Biochemist: The target is a protein-disulfide isomerase from Brevundimonas: MRVAGLATLTALAVLALGQPALAQQAVRPAPPPMAAPERVLAVDPADRTLGREDAPVTLTAYLSTVCSHCATWHEADFPEIKRRLIDTGQVRVVWRDLPTNPPELALAGAVLARCAAPEHYDDALGALFRGQATYLQSGNVDGWLISAATAAELPLDQAQACVSDDARYAEIETRARQASSLGVRSTPTLFLDGVVTSARTADEIEAAIAGQPRPAPPSAD

The starting binder is a nanobody: QVQLVESGGGVVQPGRSLRLSCAASGFTLLFYRVGWYRQAPGKQRELVASILGGELKINYADSVKGRFTISRDNSKNTMYLQMNSLKPEDTAVYYCATQSPGGRNPDGYDHWGQGTQVTVSS

Folding the sequences together gives this model.
């Protein structure tokens, strides 16, 4: 007799399988989904990336356009990472946003960069980091965004319309909340194939890759 | 330094027009949300009009809709409020204000001008 069949005669159903009330009482919590990092870190069509889609390693970088450590990393360390690991097909980088204080400016920079055509995203992002200190210390937010739009070949009328679109801010905030649910609370935060790393330089990233068990390839299904 | 300077206020008779200007210095207005507020004696400051983007989300208070027009000239880094068919209840100090890109809280305007007086009376 199945546990569920006890509903009409509660006394009998309870007796039939120590869990029929227990079938109602204890749906064991579903096992946690595959680790939340794998779900949140899965690459999706909205992501901006650099490198081959079939690169054996994915570097996920949570950055803020107003974070000075992110600017330093992107200017000082990323060029060698790109040359040695990305351009050679070993690593694909996935750019993610985690707005830091002041969040309105972090969001505006993130939106501006995502206004660019995907093939120009890295030009916009680089300009935002390169100009960060100069423009933001002087309060010249428009100059900062204009420099990024120009670097990305984004016409300023289109940049203005795009930066004015509230839906784009909501998208970034939603994705940032998903990252925060993983415990990502600071920038830069880097993941190699879903595993958080303190590696920053090309040498450190290469060593971290060599030291990690490789996760199963993502399902193509 | 970031500054907003209003001009164009004055004393006018009912039914007449004024144009207020708000000139920005120390930054450009291309990506900023820009608004005009007013405060009548003894009243709370209220939004009159706001403009965002080139194509644009323009909002007007119901009390001024159809009579006031907000506009901007990015080449002069200046915003305008054209006030037609003025009424005594439009008497107030008028302020321009800006909100940085990425700010979406109506009360989150970052920069304010000093204000310009508009008086509509016989």
């Amino acid at each position: 007799m199945r546990v569920a069949g006890l509903a009409t005669l509660t006394a009998l159903a309870v007796l039939a399988l120590g869990q029929p009330a227990l079938a109602q009482q204890a749906v064991r919590p579903a096992p946690p989904p595959m680790a939340a990092p794998e779900r949140v870190l899965a690459v999706d069509p909205a992501d901006r990336t650099l490198g081959r889609e079939d690169a054996p390693v994915t570097l996920t970088a949570y950055l803020s356009t107003v974070c000075s450590h992110c600017a330093t990393w992107h200017e000082a360390d990323f060029p060698e990472i790109k040359r040695r690991l990305i351009d050679t097909g070993q690593v694909r980088v996935v750019w993610r946003d985690l707005p830091t204080n002041p969040p309105e400016l972090a969001l505006a920079g993130a939106v501006l960069a995502r206004c660019a055509a995907p093939e120009h995203y890295d030009d916009a992002l680089g300009a935002l980091f390169r100009g960060q200190a100069t423009y933001l210390q002087s309060g010249n937010v428009d100059g900062w965004l204009i420099s990024a739009a120009t670097a990305a070949e984004l016409p300023l009328d289109q940049a203005q319309a795009c930066v004015s679109d509230d839906a784009r801010y909501a998208e970034i905030e939603t994705r940032a909340r998903q990252a925060s649910s993983l415990g990502v609370r600071s920038t830069p935060t880097l993941f190699l194939d879903g595993v958080v790393t303190s590696a920053r330089t090309a040498d450190e990233i290469e060593a971290a890759i060599a030291g990690q068990p490789r996760p199963a390839p993502p399902s193509a299904d | 330094q970031v500054q907003l300077v209003e001009s164009g206020g004055g004393v006018v008779q009912p039914g007449r027009s004024l144009r207020l200007s708000c000139a920005a210095s120390g930054f450009t207005l291309l990506f900023y949300r820009v608004g005009w507020y007013r405060q009548a004696p003894g009243k709370q400051r209220e939004l009159v009009a706001s403009i965002l983007g080139g194509e644009l989300k323009i909002n007007y208070a119901d009390s001024v809709k159809g009579r006031f027009t907000i506009s901007r000239d990015n080449s002069k880094n200046t915003m305008y409020l054209q006030m037609n068919s003025l009424k005594p209840e439009d008497t107030a100090v008028y302020y321009c204000a800006t909100q940085s890109p990425g700010g979406r809280n109506p009360d989150g305007y970052d920069h304010w001008g000093q204000g310009t007086q508009v008086t509509v009376s016989s």

How does it sit?

Structural biologist: It lies against a mostly helical surface. Numbering each chain sequentially, the backbone of CDR1 residues 29 to 31 hydrogen-bonds to target D142, as does binder T28. Binder L30 and F31 cover a patch including target L145, I146 and V163. CDR2 meets target Q160 and S164, while in CDR3, P101 rests on target V141 and L145, and R104 pairs with target E173. These structures and all the binding effects are computed estimates awaiting experimental confirmation.

Biochemist: True or false: compared with the start, combining L30I, F31W and G53L changes binding very little.

Structural biologist: False; predicted binding deteriorates sharply. Originally, binder L30 leans on target I146, F31 fits against target L145, A159 and V163, and the G53 backbone bonds to target S164. The variant has no reliable pose. Altered branching, a larger ring or the loss of glycine's flexibility could each spoil that fit, but their effects can't be separated.

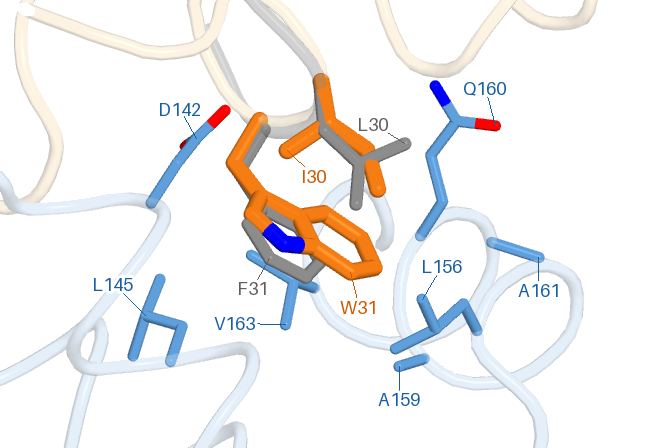
F31W and L30I overlaid on the earlier pose near target D142, L145, Q160 and V163, with old side chains gray, new ones orange and target residues blue. Here and below, any dashes link polar atoms that lie close in one sampled model; a bond that most other predictions lack is treated as absent in the text.

Biochemist: Should I expect L29F to boost binding?

Structural biologist: Yes, a boost is predicted, and this becomes the running best. Leucine and phenylalanine make the same backbone hydrogen bond from CDR1 to target D142, so the contacts don't explain the gain.

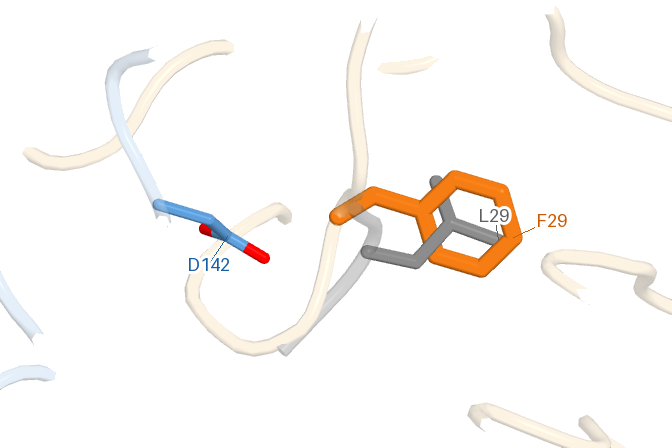
L29F beside target D142.

Biochemist: Will G103N let the binder engage the target more strongly?

Structural biologist: Yes, more strongly in the prediction, so it is carried forward with L29F. This CDR3 position only grazes target E104 before and after. Asparagine might restrain the loop more than glycine does, but that is conjecture.

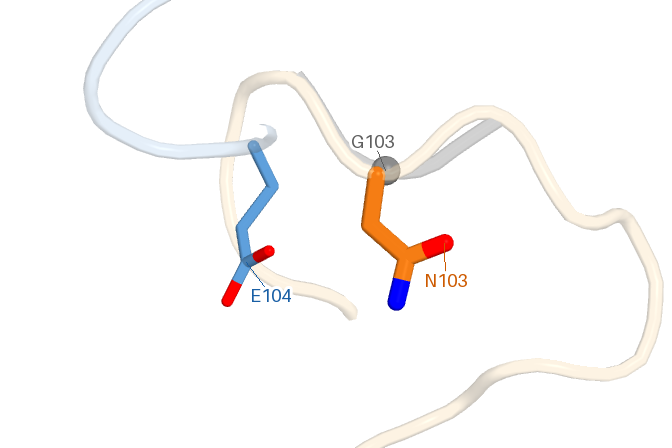
G103N beside target E104.

Biochemist: Is the L30R variant a stronger binder than the running best?

Structural biologist: No, it is predicted to be far weaker. Binder L30 nestles against target I146 and Q160 while its backbone bonds to target D142 and Q160. With arginine, the binder can't be placed with confidence. A long, charged side chain probably suits this partly greasy spot poorly.

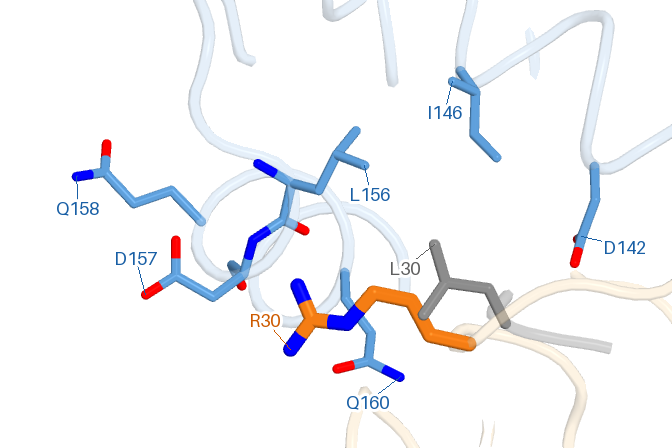
L30R overlaid on the earlier pose near target D142, I146, L156 and Q160.

Biochemist: True or false: F29W, Y32N and G102S together change binding very little.

Structural biologist: False; computed binding falls steeply. In the running best, the F29 backbone bonds to target D142, binder Y32 brushes target V141 and D142, and G102 in CDR3 skims target E104, L107, A108 and Y169. No dependable pose emerges for the variant. Changing the CDR1 aromatics could matter, as could adding a side chain so near the target, and no single substitution can be blamed.

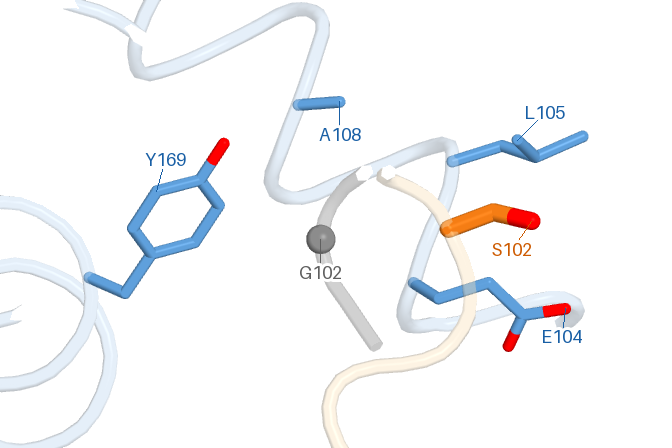
G102S overlaid on the earlier pose near target E104, L105, A108 and Y169.

Biochemist: Should I expect a boost from T28R, F29Y and G53D?

Structural biologist: No, expect a large decline. The modelled binder shifts. Its residue 28 gives up target D142 and, as arginine, forms a salt bridge with target D166. Binder Y29 moves onto target A108, V141, L145 and V163, while residue 53 leaves the vicinity of target Q160 and S164 and puts its new negative charge beside target D142. The salt bridge from binder R104 to target E173 also goes. The new contacts apparently can't offset the repulsion and the lost arrangement.

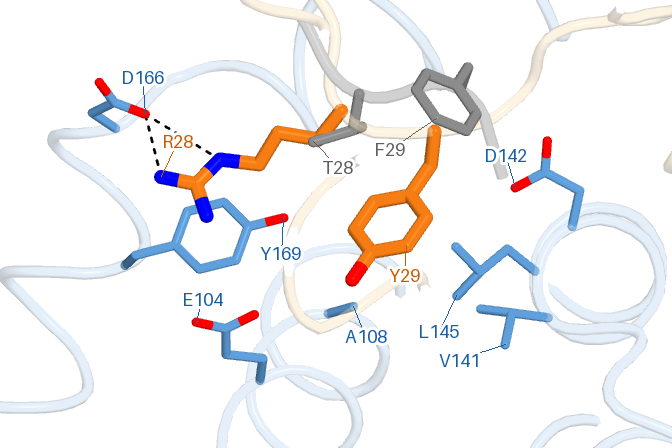
F29Y and T28R, with the old binder overlaid on the new pose, near target V141, D142, L145, D166 and Y169.

Biochemist: Will L52N let the binder engage more strongly?

Structural biologist: No, less strongly, by the prediction. Leucine in CDR2 rests against target S164, which asparagine hardly reaches. Binder R104 also switches its salt bridge from target E173 to D166. Looser packing, with nothing nearby to replace it, may account for the decline.

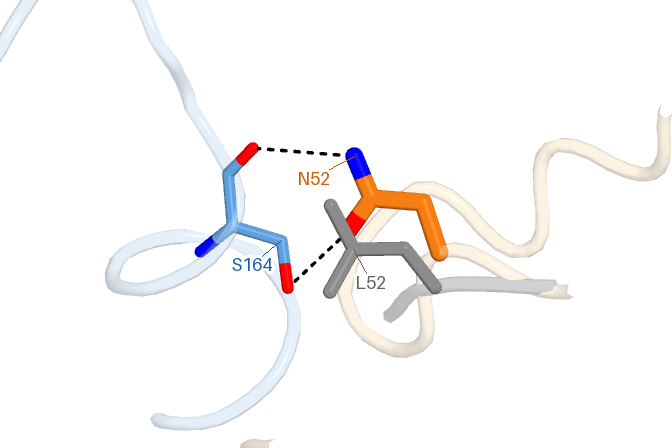
L52N beside target S164.

Biochemist: Is the G102R variant stronger than the running best?

Structural biologist: No, its expected binding is much weaker. Binder G102 lies just at the surface formed by target E104, L107, A108 and Y169, and arginine yields no trustworthy pose. The nearby glutamate might seem a good partner for a positive charge, but there is probably no room for the side chain.

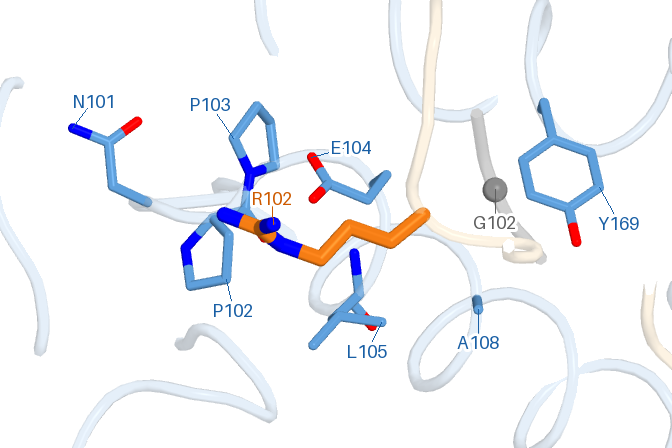
G102R overlaid on the earlier pose near target E104, L105, A108 and Y169.

Biochemist: True or false: L56V changes binding very little.

Structural biologist: True, predicted binding is about the same, and the running best keeps its leucine. That CDR2 side chain touches target A161, whereas the shorter valine makes no lasting contact. This suggests the contact contributes little.

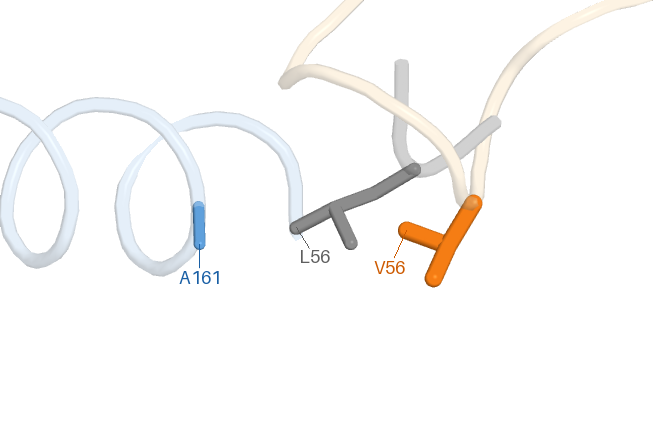
L56V beside target A161.

Biochemist: Should I expect G102E to boost binding?

Structural biologist: No, expect a steep decline. Glycine's light contact with target E104, A108 and their neighbors gives way to an uncertain pose. Repulsion from target E104 could contribute, but since arginine also fares badly, size or backbone geometry is the likelier common cause.

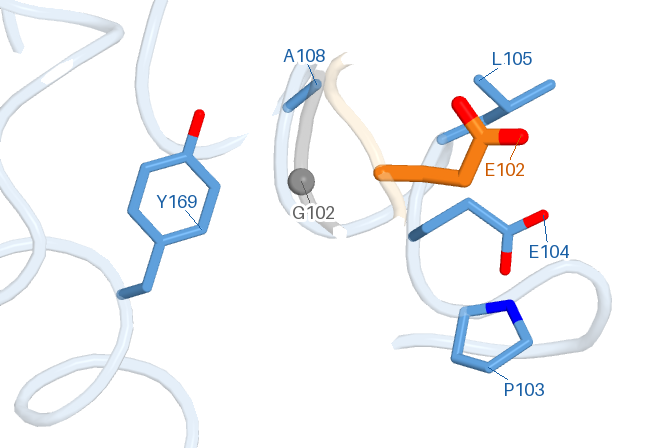
G102E overlaid on the earlier pose near target E104, L105, A108 and Y169.

Biochemist: Will P101M let the binder engage more strongly?

Structural biologist: No, modelled binding is far weaker. Binder P101 tucks against target A108, V141 and L145, and the methionine variant has no convincing placement. Methionine is nonpolar too, so I infer that proline's compact ring, or its restraint of the CDR3 backbone, matters here.

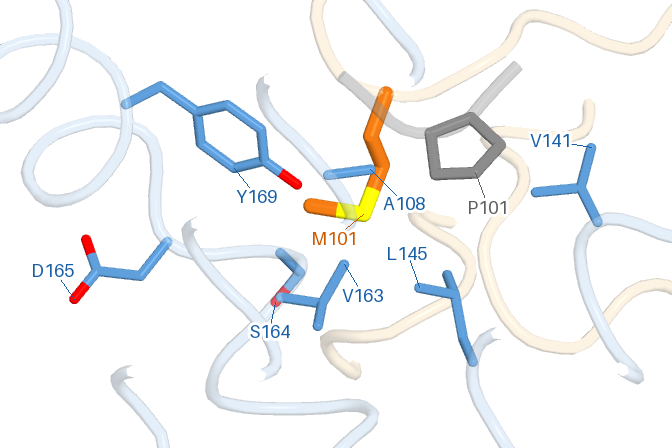
P101M overlaid on the earlier pose near target A108, V141, L145 and V163.

Biochemist: Is the variant with L52N, G54D and L56S stronger than the running best?

Structural biologist: Yes, it is predicted to be stronger, and all three substitutions are carried forward. Binder G54 offers only a backbone bond to target Q160. Aspartate lies against target Q160, A161 and S164, and hydrogen-bonds to that serine through both backbone and side chain. The backbone of binder G53 takes over the bond to target Q160, and binder R104 gains contact with target L107 and a salt bridge to target D166. Meanwhile, binder N52 only brushes target S164, and binder S56 lets go of target A161.

Because L52N alone is unfavorable and position 56 seems tolerant, G54D is a plausible source of the gain. No variant isolates it, though, and the three may work together.

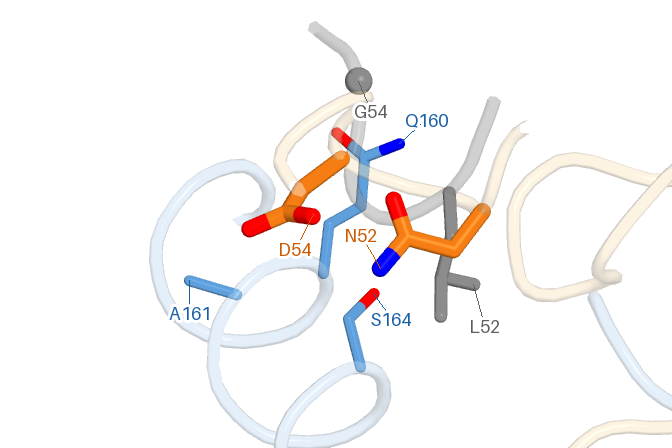
G54D and L52N beside target Q160, A161 and S164.

Biochemist: True or false: compared with this running best, G102F changes binding very little.

Structural biologist: False; predicted binding deteriorates greatly. Where glycine skirts target L107, A108 and Y169, phenylalanine leaves the pose unresolved. Positive, negative and aromatic side chains all fare badly here, which points to a tight space or a loop shape that needs glycine.

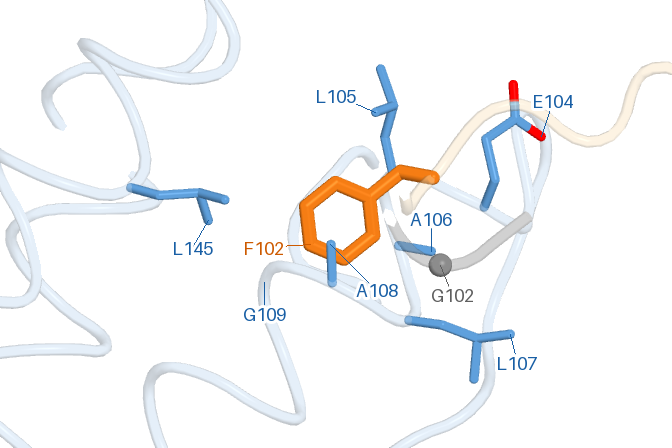
G102F overlaid on the earlier pose near target E104, L107, A108 and L145.

Biochemist: Should I expect F29H, D54N and S100L to boost binding?

Structural biologist: No, expect a decline. Binder H29 keeps the backbone bond to target D142. Binder N54 keeps its backbone bond to target S164 but loses the side-chain bond and the packing there. In CDR3, L100 settles against target E104, L105 and V141, where serine makes only glancing contact. Elsewhere, binder F31 loses its backbone bond to target D142, and binder Y32 and P101 slip off target V141, with the proline gaining target V163. The leucine may displace its neighbors, but any of the three substitutions could contribute.

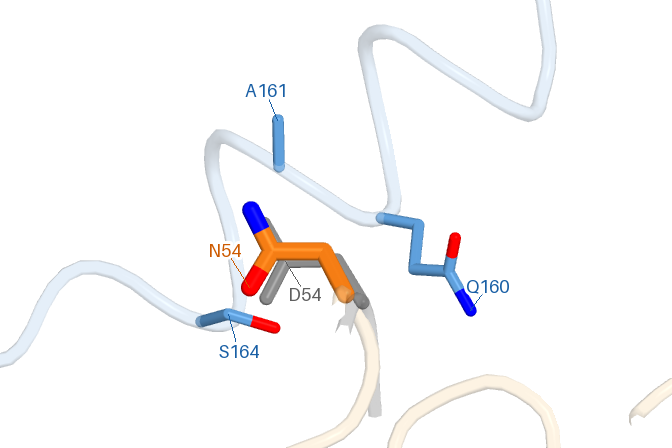
D54N beside target Q160, A161 and S164.

Biochemist: Which design ranks highest overall?

Structural biologist: The one carrying L29F, L52N, G54D, L56S and G103N: QVQLVESGGGVVQPGRSLRLSCAASGFTFLFYRVGWYRQAPGKQRELVASINGDESKINYADSVKGRFTISRDNSKNTMYLQMNSLKPEDTAVYYCATQSPGNRNPDGYDHWGQGTQVTVSS

It is predicted to bind far better than the start, with a confidently modelled interface.

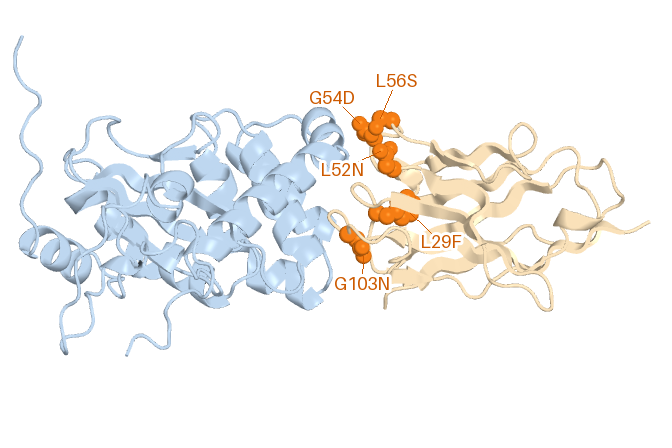
The whole final complex, with the target pale blue, the binder pale orange and side chains that differ from the start as orange spheres.

Biochemist: So what does this target want from a binder?

Structural biologist: The predictions favor a CDR1 that holds target D142 through T28 and the backbone of residues 29 to 31, with nonpolar L30 and F31 covering the patch around target L145, I146, L156 and V163. Phenylalanine beats leucine at binder position 29, and asparagine beats glycine at 103, for reasons the contacts don't reveal.

In CDR2, they favor N52, D54 and S56 as a set, with D54 hydrogen-bonding to target S164, the G53 backbone meeting target Q160, and K57 pairing with target D166. In CDR3, they favor compact P101 against target A108 and V141, glycine at 102, and positively charged R104 reaching target D166 and E173.

They argue against arginine at binder position 30, methionine at 101, large side chains at 102 and L52N on its own. They also disfavor combinations that add contacts while disturbing CDR1's hold on target D142.